The target was a DUF7668 domain-containing protein.

Target sequence: MEETINKIVNMLNKRKYTLEDIKELEKGELPHLAEPIVKKVVDLLAERKYSEVFEIVEMASWPVDPNTEEMSTWSVEDLQEAVDGFLELNELPYMDKFGVPCDFHPQYEYHQLSCILYRDGRGFSADYDLTTDGELNDLTLQMEFLFTDANTMKPIFLAVHVM

Starting minibinder sequence: MEELREFMEELFEYLEKNIGKYTDDDYEKIVDTLKYLRKLERNTEDIDEKLEIFEMFRRLMRLGMNSNPEKMKRYMTR

This is the structural model for those sequences.
């Protein structure tokens, strides 16, 4: 992990890369880095263990007012209401754990776990399309991974939302 | 992309001018635009354009969440 992150950060800082280099990272190394944490979060959401998500990721903070330092963030209740409410509204009994084969096969290149590398070297985003019995249920988990000075990454929960 | 930039500039101008005064129709438009941006980003092959669309998405998400996180969270999961 540290070696891979160091290479990515150095590549971006030196501005020695092509757009194909970025595309290959977004399809290969970035999903590989994200997968262990995304799997844990998806499994916890599937098991409705919302408080345990907070033990493995930092929740995104939003400024309450652009002129203050006061921040708003996701609570356990917020996450529970969002996911349980979605399942109830859509009459879905559960969400799949990570790794259940997805049956969505569009005519374009599709990645259920999709990553975008930030050009400034801060990190990358990782979005995971959730399923029920292998069928996309239209809820998406959005995460972010911020690179640290130690060439590790800090996982951030951004949101769950309907696509 | 020029059409999208123009649309988003107008939307951001409206939203920033009306902070604290969003109607339910405004939140529905925010969420619908977030869905559109995400679909567009996924179908965009140019890496620079993908990042630009993603940054529009993040900015719009922040505006909605800063204004009323409870409504945004509810509309985002409808």
């Amino acid at each position: 992990m540290e070696e891979t992150i160091n290479k990515i950060v150095n590549m971006l800082n030196k501005r020695k890369y092509t757009l194909e280099d970025i595309k290959e990272l977004e399809k290969g190394e970035l999903p590989h880095l994200a997968e262990p944490i995304v799997k844990k979060v998806v499994d916890l959401l599937a098991e409705r263990k919302y408080s345990e998500v907070f033990e493995i990721v930092e929740m995104a903070s939003w400024p309450v007012d652009p002129n203050t330092e006061e921040m708003s963030t996701w609570s356990v209740e917020d996450l529970q209401e969002a996911v349980d409410g979605f399942l109830e509204l859509n009459e879905l009994p559960y969400m799949d754990k990570f790794g259940v084969p997805c049956d969505f096969h569009p005519q374009y290149e599709y990645h259920q776990l999709s990553c975008i590398l930030y050009r400034d070297g801060r990190g990358f985003s990782a979005d995971y399309d959730l399923t029920t019995d292998g069928e996309l249920n239209d809820l998406t988990l959005q995460m972010e991974f911020l690179f640290t000075d130690a060439n590790t990454m800090k996982p951030i929960f951004l949101a769950v939302h309907v696509m | 992309m020029e059409e999208l930039r123009e649309f988003m500039e107008e939307l951001f101008e409206y939203l920033e001018k009306n902070i604290g005064k969003y109607t339910d129709d405004d939140y529905e438009k925010i969420v619908d635009t977030l869905k559109y941006l995400r679909k567009l980003e996924r179908n965009t092959e140019d890496i620079d354009e993908k990042l630009e669309i993603f940054e529009m998405f993040r900015r719009l998400m922040r505006l909605g969440m800063n204004s009323n996180p409870e409504k945004m969270k509810r509309y985002m999961t409808r």

All structures and binding changes here came from a computational model judging predicted interfaces, and none was measured.

## Mutant 1: M65L

Leucine replaced Met65, which lay in the binder's helix 3 against the target's Trp62. The mutant scored far below its parent, the starting design, and was dropped. The model could not place it reliably on the target. Branched leucine may have lacked methionine's reach and flexibility beside the indole ring.

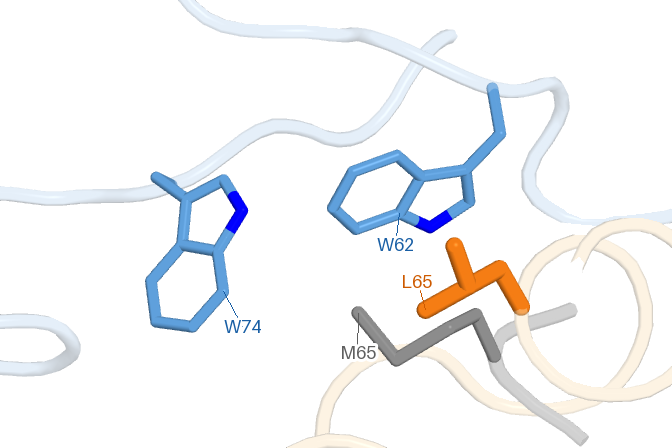
M65L beside the target's Trp62 and Trp74, with the old side chain gray, the new one orange and target residues blue. These views use one predicted model apiece and draw its polar contacts as dashes; some don't hold up in repeat predictions, and the text doesn't count them.

## Mutant 2: R38K

In helix 2, the binder's Arg38 became lysine. The arginine had formed salt bridges with the target's Asp127 and Asp129 and rested against its Thr140, His161 and Met163. Predicted binding was much stronger, and this mutant became the parent. The lysine kept only the bridge to Asp127, so its slimmer tip perhaps supplied the charge with less crowding.

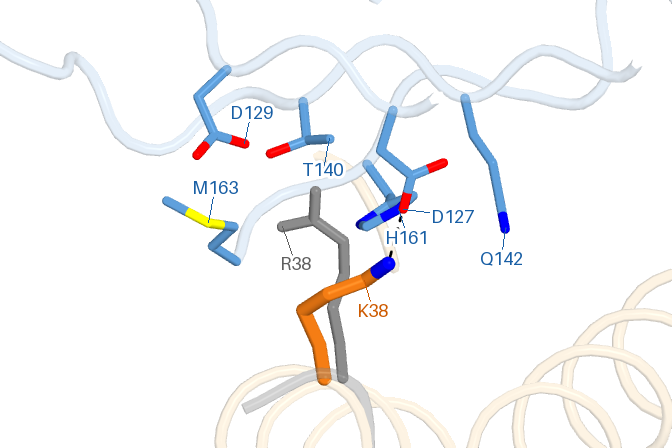
R38K among the target's Asp127, Asp129, Thr140, His161 and Met163.

## Mutant 3: R58P

Proline took the place of Arg58 in binder helix 3, which had hydrogen-bonded to the target's Tyr118, paired with its Glu144 and touched its Leu158. The mutant ranked far worse than the parent. No dependable complex emerged, probably because proline lacks a backbone amide hydrogen and distorts helices.

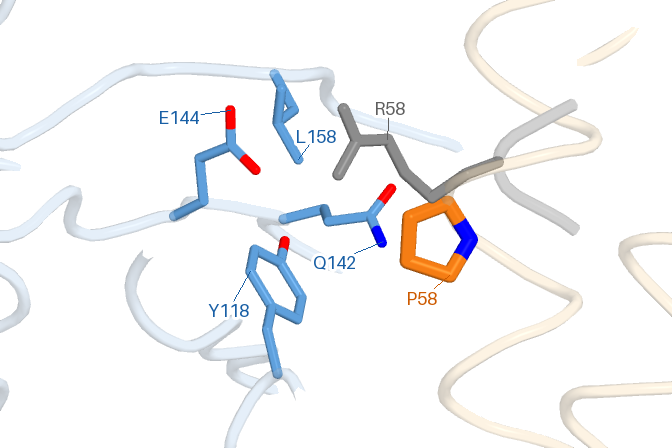
R58P with the target's Tyr118, Glu144 and Leu158.

## Mutant 4: R42W+L51M

Tryptophan replaced Arg42 of binder helix 2, which had bridged to the target's Asp129 and touched its Tyr108 and Met163. Methionine replaced Leu51 of helix 3, a neighbor of the target's Arg119. The predicted effect was strongly negative, and the pair was discarded. The binding arrangement became uncertain. Losing the salt bridge was a plausible cause, though the edits were not separated.

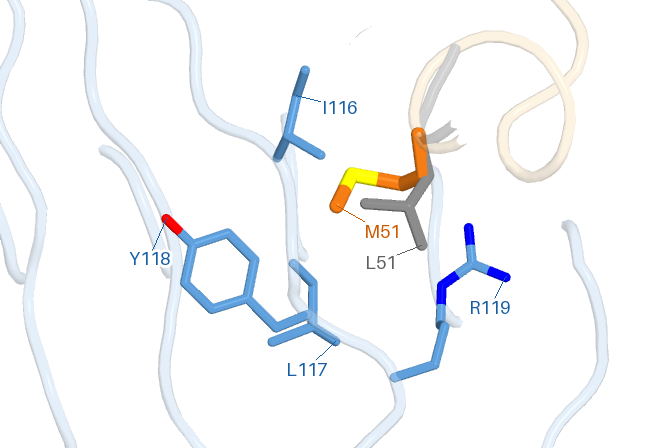
L51M laid onto the parent's pose, near the target's Ile116 and Arg119.

## Mutant 5: M76L

The binder's Met76, in helix 4, became leucine. Its side chain had lain against the target's Trp74 and His161, while its backbone hydrogen-bonded to that of the target's Val162. The mutant scored about level with the parent and was not kept. Leucine retained everything except the Trp74 contact, which therefore seemed dispensable.

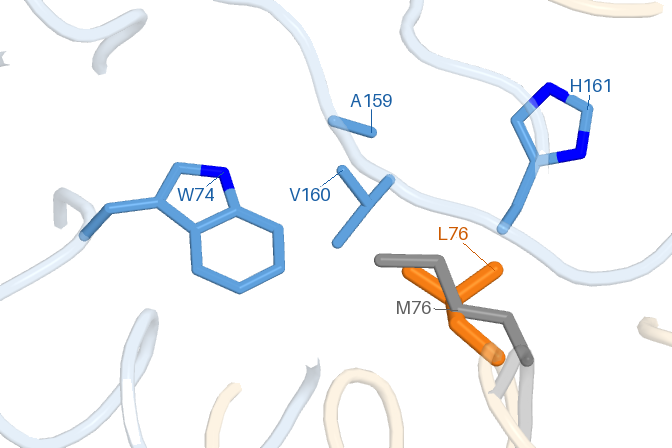
M76L beside the target's Trp74 and His161.

## Mutant 6: R42K+K73Q

Lysine replaced the binder's Arg42, the partner of the target's Asp129, and glutamine replaced Lys73 in binder helix 4. Lys73 had bridged to the target's Asp78, hydrogen-bonded to its Thr73 backbone and leaned on its Trp62 and Trp74. By the score, the pair was far inferior to the parent. It gave no trustworthy placement. Shorter reach at position 42, lost charge at 73, or both could have been responsible.

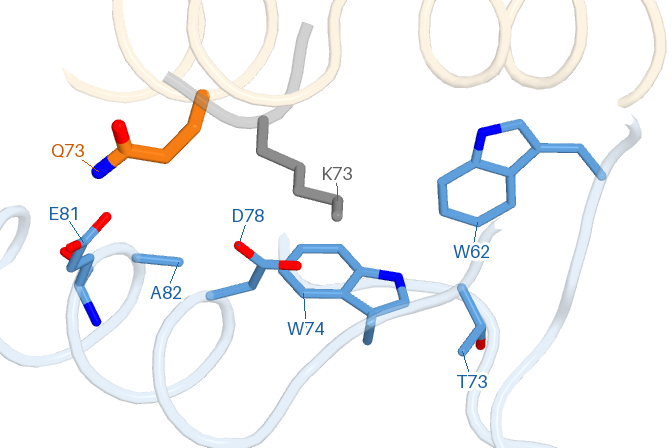
K73Q overlaid on the parent's pose, with the target's Trp62, Thr73, Trp74 and Asp78.

## Mutant 7: I47E

Glutamate replaced Ile47 of binder helix 3, which had nestled against the target's Leu19, Ile22 and Lys23, with a backbone hydrogen bond to its Arg119. Predicted binding was essentially unchanged, and the parent stayed. Glutamate preserved those contacts but sat near the like-charged Glu26 of the target, and the binder's Asn66 left the target's Pro63. The carbon stem of glutamate may have stood in for isoleucine.

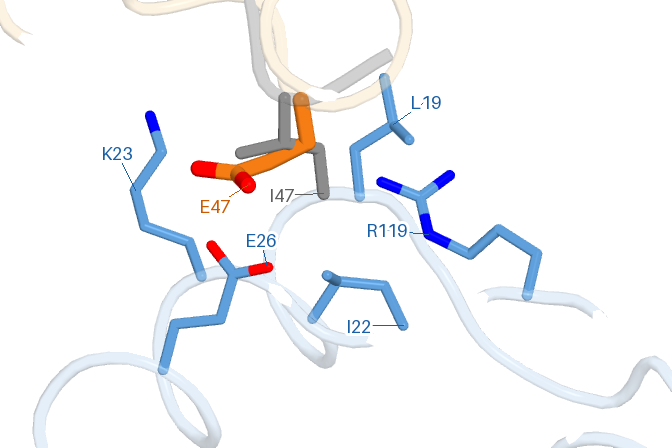
I47E among the target's Leu19, Ile22, Lys23, Glu26 and Arg119.

## Mutant 8: K35N+I47L

Lys35 of binder helix 2, which had lain along the target's Val162 and Met163, became asparagine. The binder's Ile47, on the target's Leu19, Ile22 and Lys23, became leucine. This mutant scored far below the parent.

Asparagine traded the packing for a hydrogen bond to the target's His161, and leucine lost the target's Leu19 and Arg119. Elsewhere, the binder's Leu34 and Arg58 settled against the target's His161 and Tyr118 respectively, while binder Met76 left target Trp74. The gains apparently did not repay the losses, but neither edit could be blamed alone.

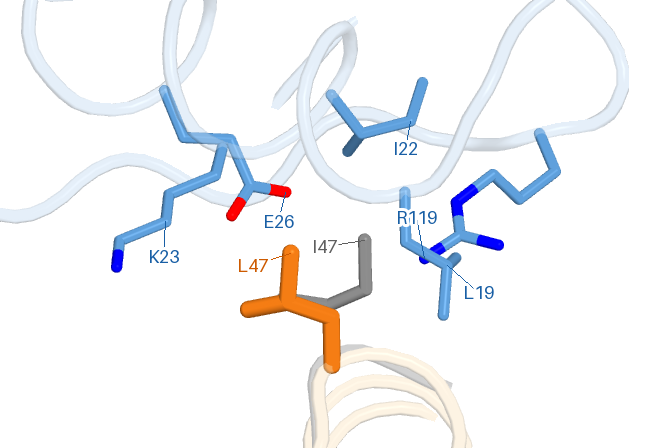
I47L with the target's Leu19, Ile22, Lys23 and Arg119.

## Mutant 9: M65S

Serine replaced the binder's Met65, which in this parent touched the target's Trp62 and Trp74 and made a backbone hydrogen bond to Trp62. Predicted binding was much weaker. The model found no convincing complex. Like leucine, serine was probably too short to fit against the tryptophans.

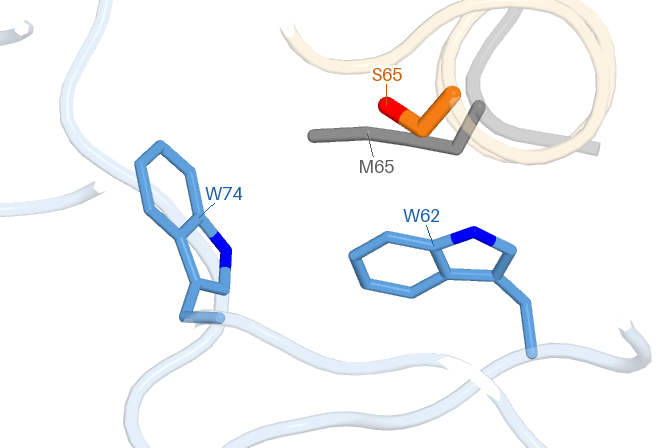
M65S laid onto the parent's pose, beside the target's Trp62 and Trp74.

## Mutant 10: T77R

Thr77 of binder helix 4, tucked against the target's Ala82 and Val160, became arginine. The mutant ranked far worse than the parent. Its position on the target was unresolved, and a long, charged side chain likely did not fit this small nonpolar site.

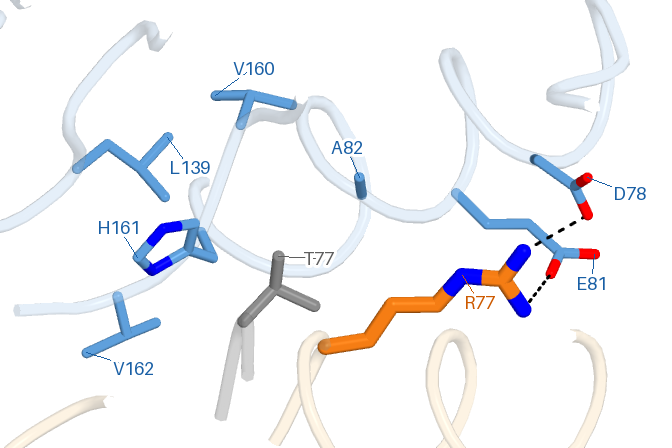
T77R near the target's Asp78, Ala82 and Val160.

## Mutant 11: R42L

Leucine replaced the binder's Arg42, which had paired with the target's Asp129 and touched its Tyr108 and Met163. The predicted effect was large and negative. Leucine only grazed those residues and the target's Tyr110, and the binder's Glu41 came near the target's similarly charged Asp127. The loss of both charge and reach probably accounted for the drop.

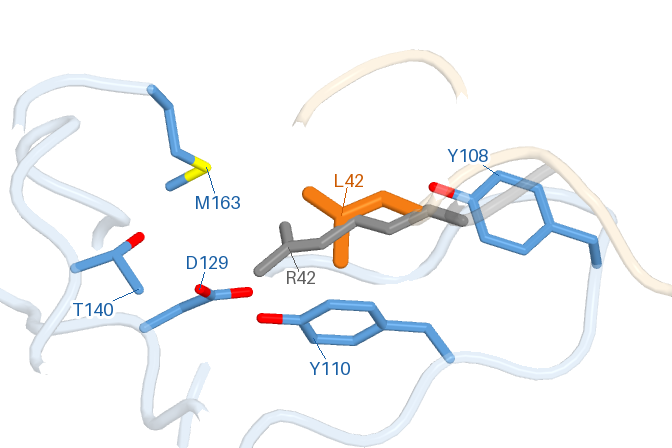
R42L among the target's Tyr108, Tyr110, Asp129 and Met163.

## Mutant 12: R42M

The same arginine, bridged to the target's Asp129, became methionine. The mutant was plainly inferior to the parent by the score. Methionine lay against the target's Tyr110 and Met163, and binder Met76 lost target Trp74. A long, flexible chain seemed to recover some packing without making up for the salt bridge.

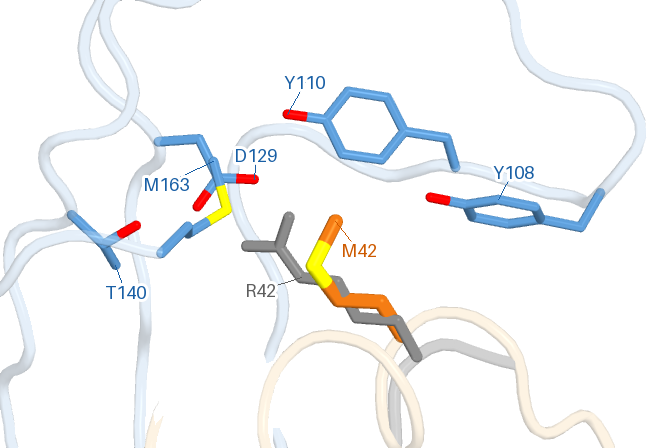
R42M with the target's Tyr110, Asp129 and Met163.

## Mutant 13: R42Y

Tyrosine took over from the binder's Arg42 beside the target's Tyr108, Asp129 and Met163. It scored far below the parent. No reliable bound structure was obtained, and a rigid, neutral ring presumably matched neither arginine's shape nor its charge.

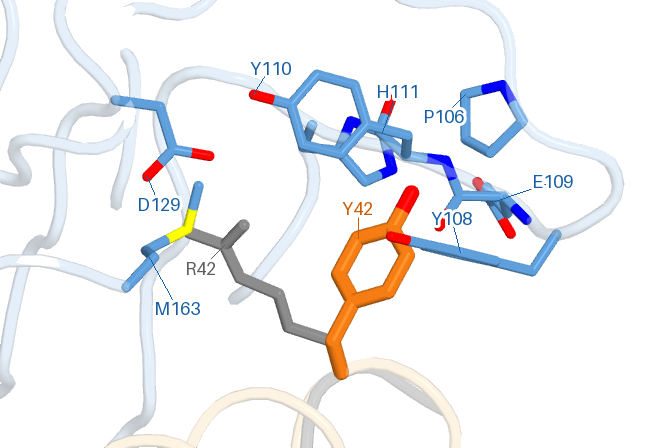
R42Y overlaid on the parent's pose, near the target's Tyr108, Tyr110, Asp129 and Met163.

## Mutant 14: N43K

Asn43 of binder helix 2, which had rested on the target's Tyr108, became lysine. The mutant ranked better and became the parent, now carrying R38K+N43K. Lysine touched the same tyrosine, so the contacts did not explain the gain. Its greater tendency to form helices may have helped.

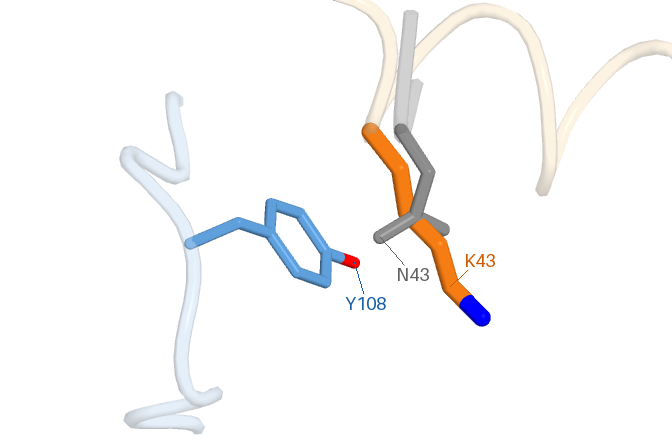
N43K beside the target's Tyr108.

## Mutant 15: K73V

Valine replaced the binder's Lys73, which had bridged to the target's Asp78, bonded to its Thr73 backbone and lain against its Trp74. Predicted binding was far weaker than the new parent's. Valine kept only the Trp74 contact, while the binder's Met76 lost its own contact with that ring. Lysine's charged tip thus appeared to anchor helix 4.

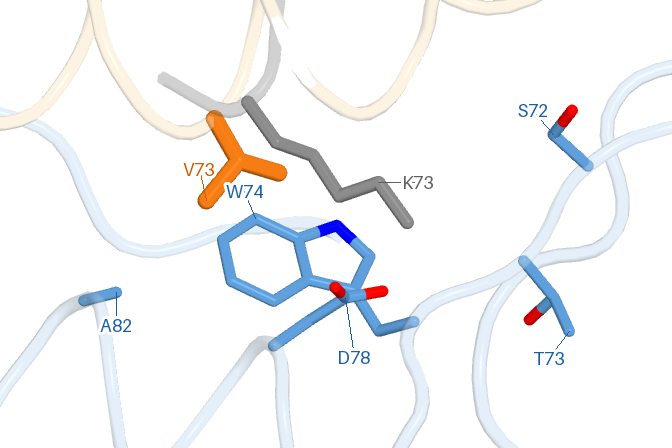
K73V with the target's Thr73, Trp74 and Asp78.

## Mutant 16: E70D+M76L

In binder helix 4, aspartate replaced Glu70, near the target's Asp78, and leucine replaced Met76, on the target's Trp74 and His161. The predicted effect was neutral, and neither edit was kept. Aspartate still faced a like charge, so any repulsion probably persisted. Leucine again gave up Trp74 but held His161 and the backbone bond to the target's Val162.

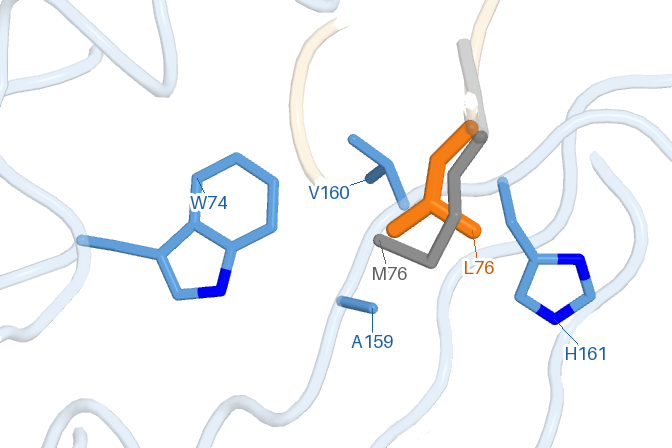
M76L near the target's Trp74, Val160 and His161.

## Mutant 17: L51H+R58E

In binder helix 3, histidine replaced Leu51, which had touched the target's Arg119, and glutamate replaced Arg58, which in this parent rested on the target's Tyr118. The mutant scored above the parent, and both edits were kept.

Histidine hydrogen-bonded to the target's Glu26 and Arg119 and pressed against its Ile116 and Arg119. The binder's Lys50 also reached Ile116. Glutamate sat near the target's Glu144, a like charge. The contacts suggested histidine as the source of the gain, but no mutant isolated it.

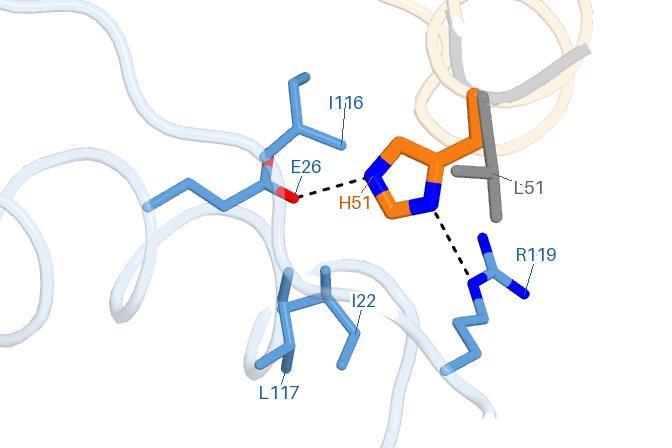
L51H among the target's Glu26, Ile116 and Arg119.

## The best design and what the target favored

The best design carried R38K+N43K+L51H+R58E and ranked far better than the start, with a confidently predicted interface.

Final sequence: MEELREFMEELFEYLEKNIGKYTDDDYEKIVDTLKYLKKLERKTEDIDEKHEIFEMFERLMRLGMNSNPEKMKRYMTR

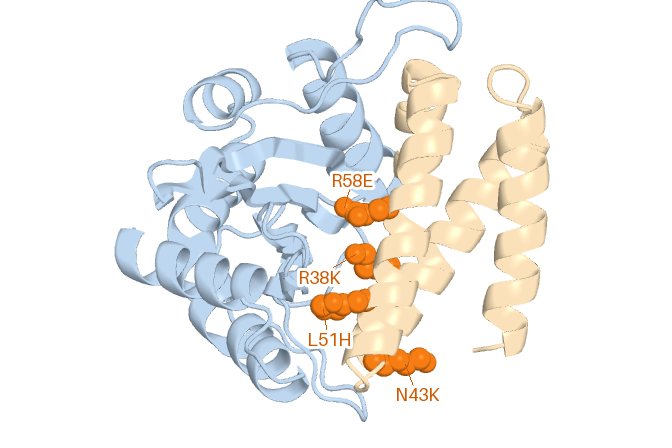
The whole final complex, with the target pale blue, the binder pale orange and side chains that differ from the start as orange spheres.

The predictions favored positive binder side chains facing the target's aspartates: lysine at 38 for Asp127, arginine at 42 for Asp129 and lysine at 73 for Asp78. Shape mattered alongside charge, since lysine far outranked arginine at 38. They also favored flexible methionine at 65 against the target's Trp62, compact threonine at 77 against its Ala82 and Val160, and lysine at 43 beside its Tyr108. Histidine at 51, hydrogen-bonded to the target's Glu26 and Arg119, was favored together with glutamate at 58.

The binder's Phe54 covered the target's Ile116, Tyr118 and Ser125, binder Phe57 met target His161, and binder Asp48 paired with target Arg119, but these positions were never varied. Glutamate at 47 and leucine at 76 were tolerated, as was aspartate at 70 alongside the latter.

The predictions argued against neutral residues at 42, valine at 73, shorter side chains at 65, bulky arginine at 77, proline at 58 within helix 3, and the combination K35N+I47L.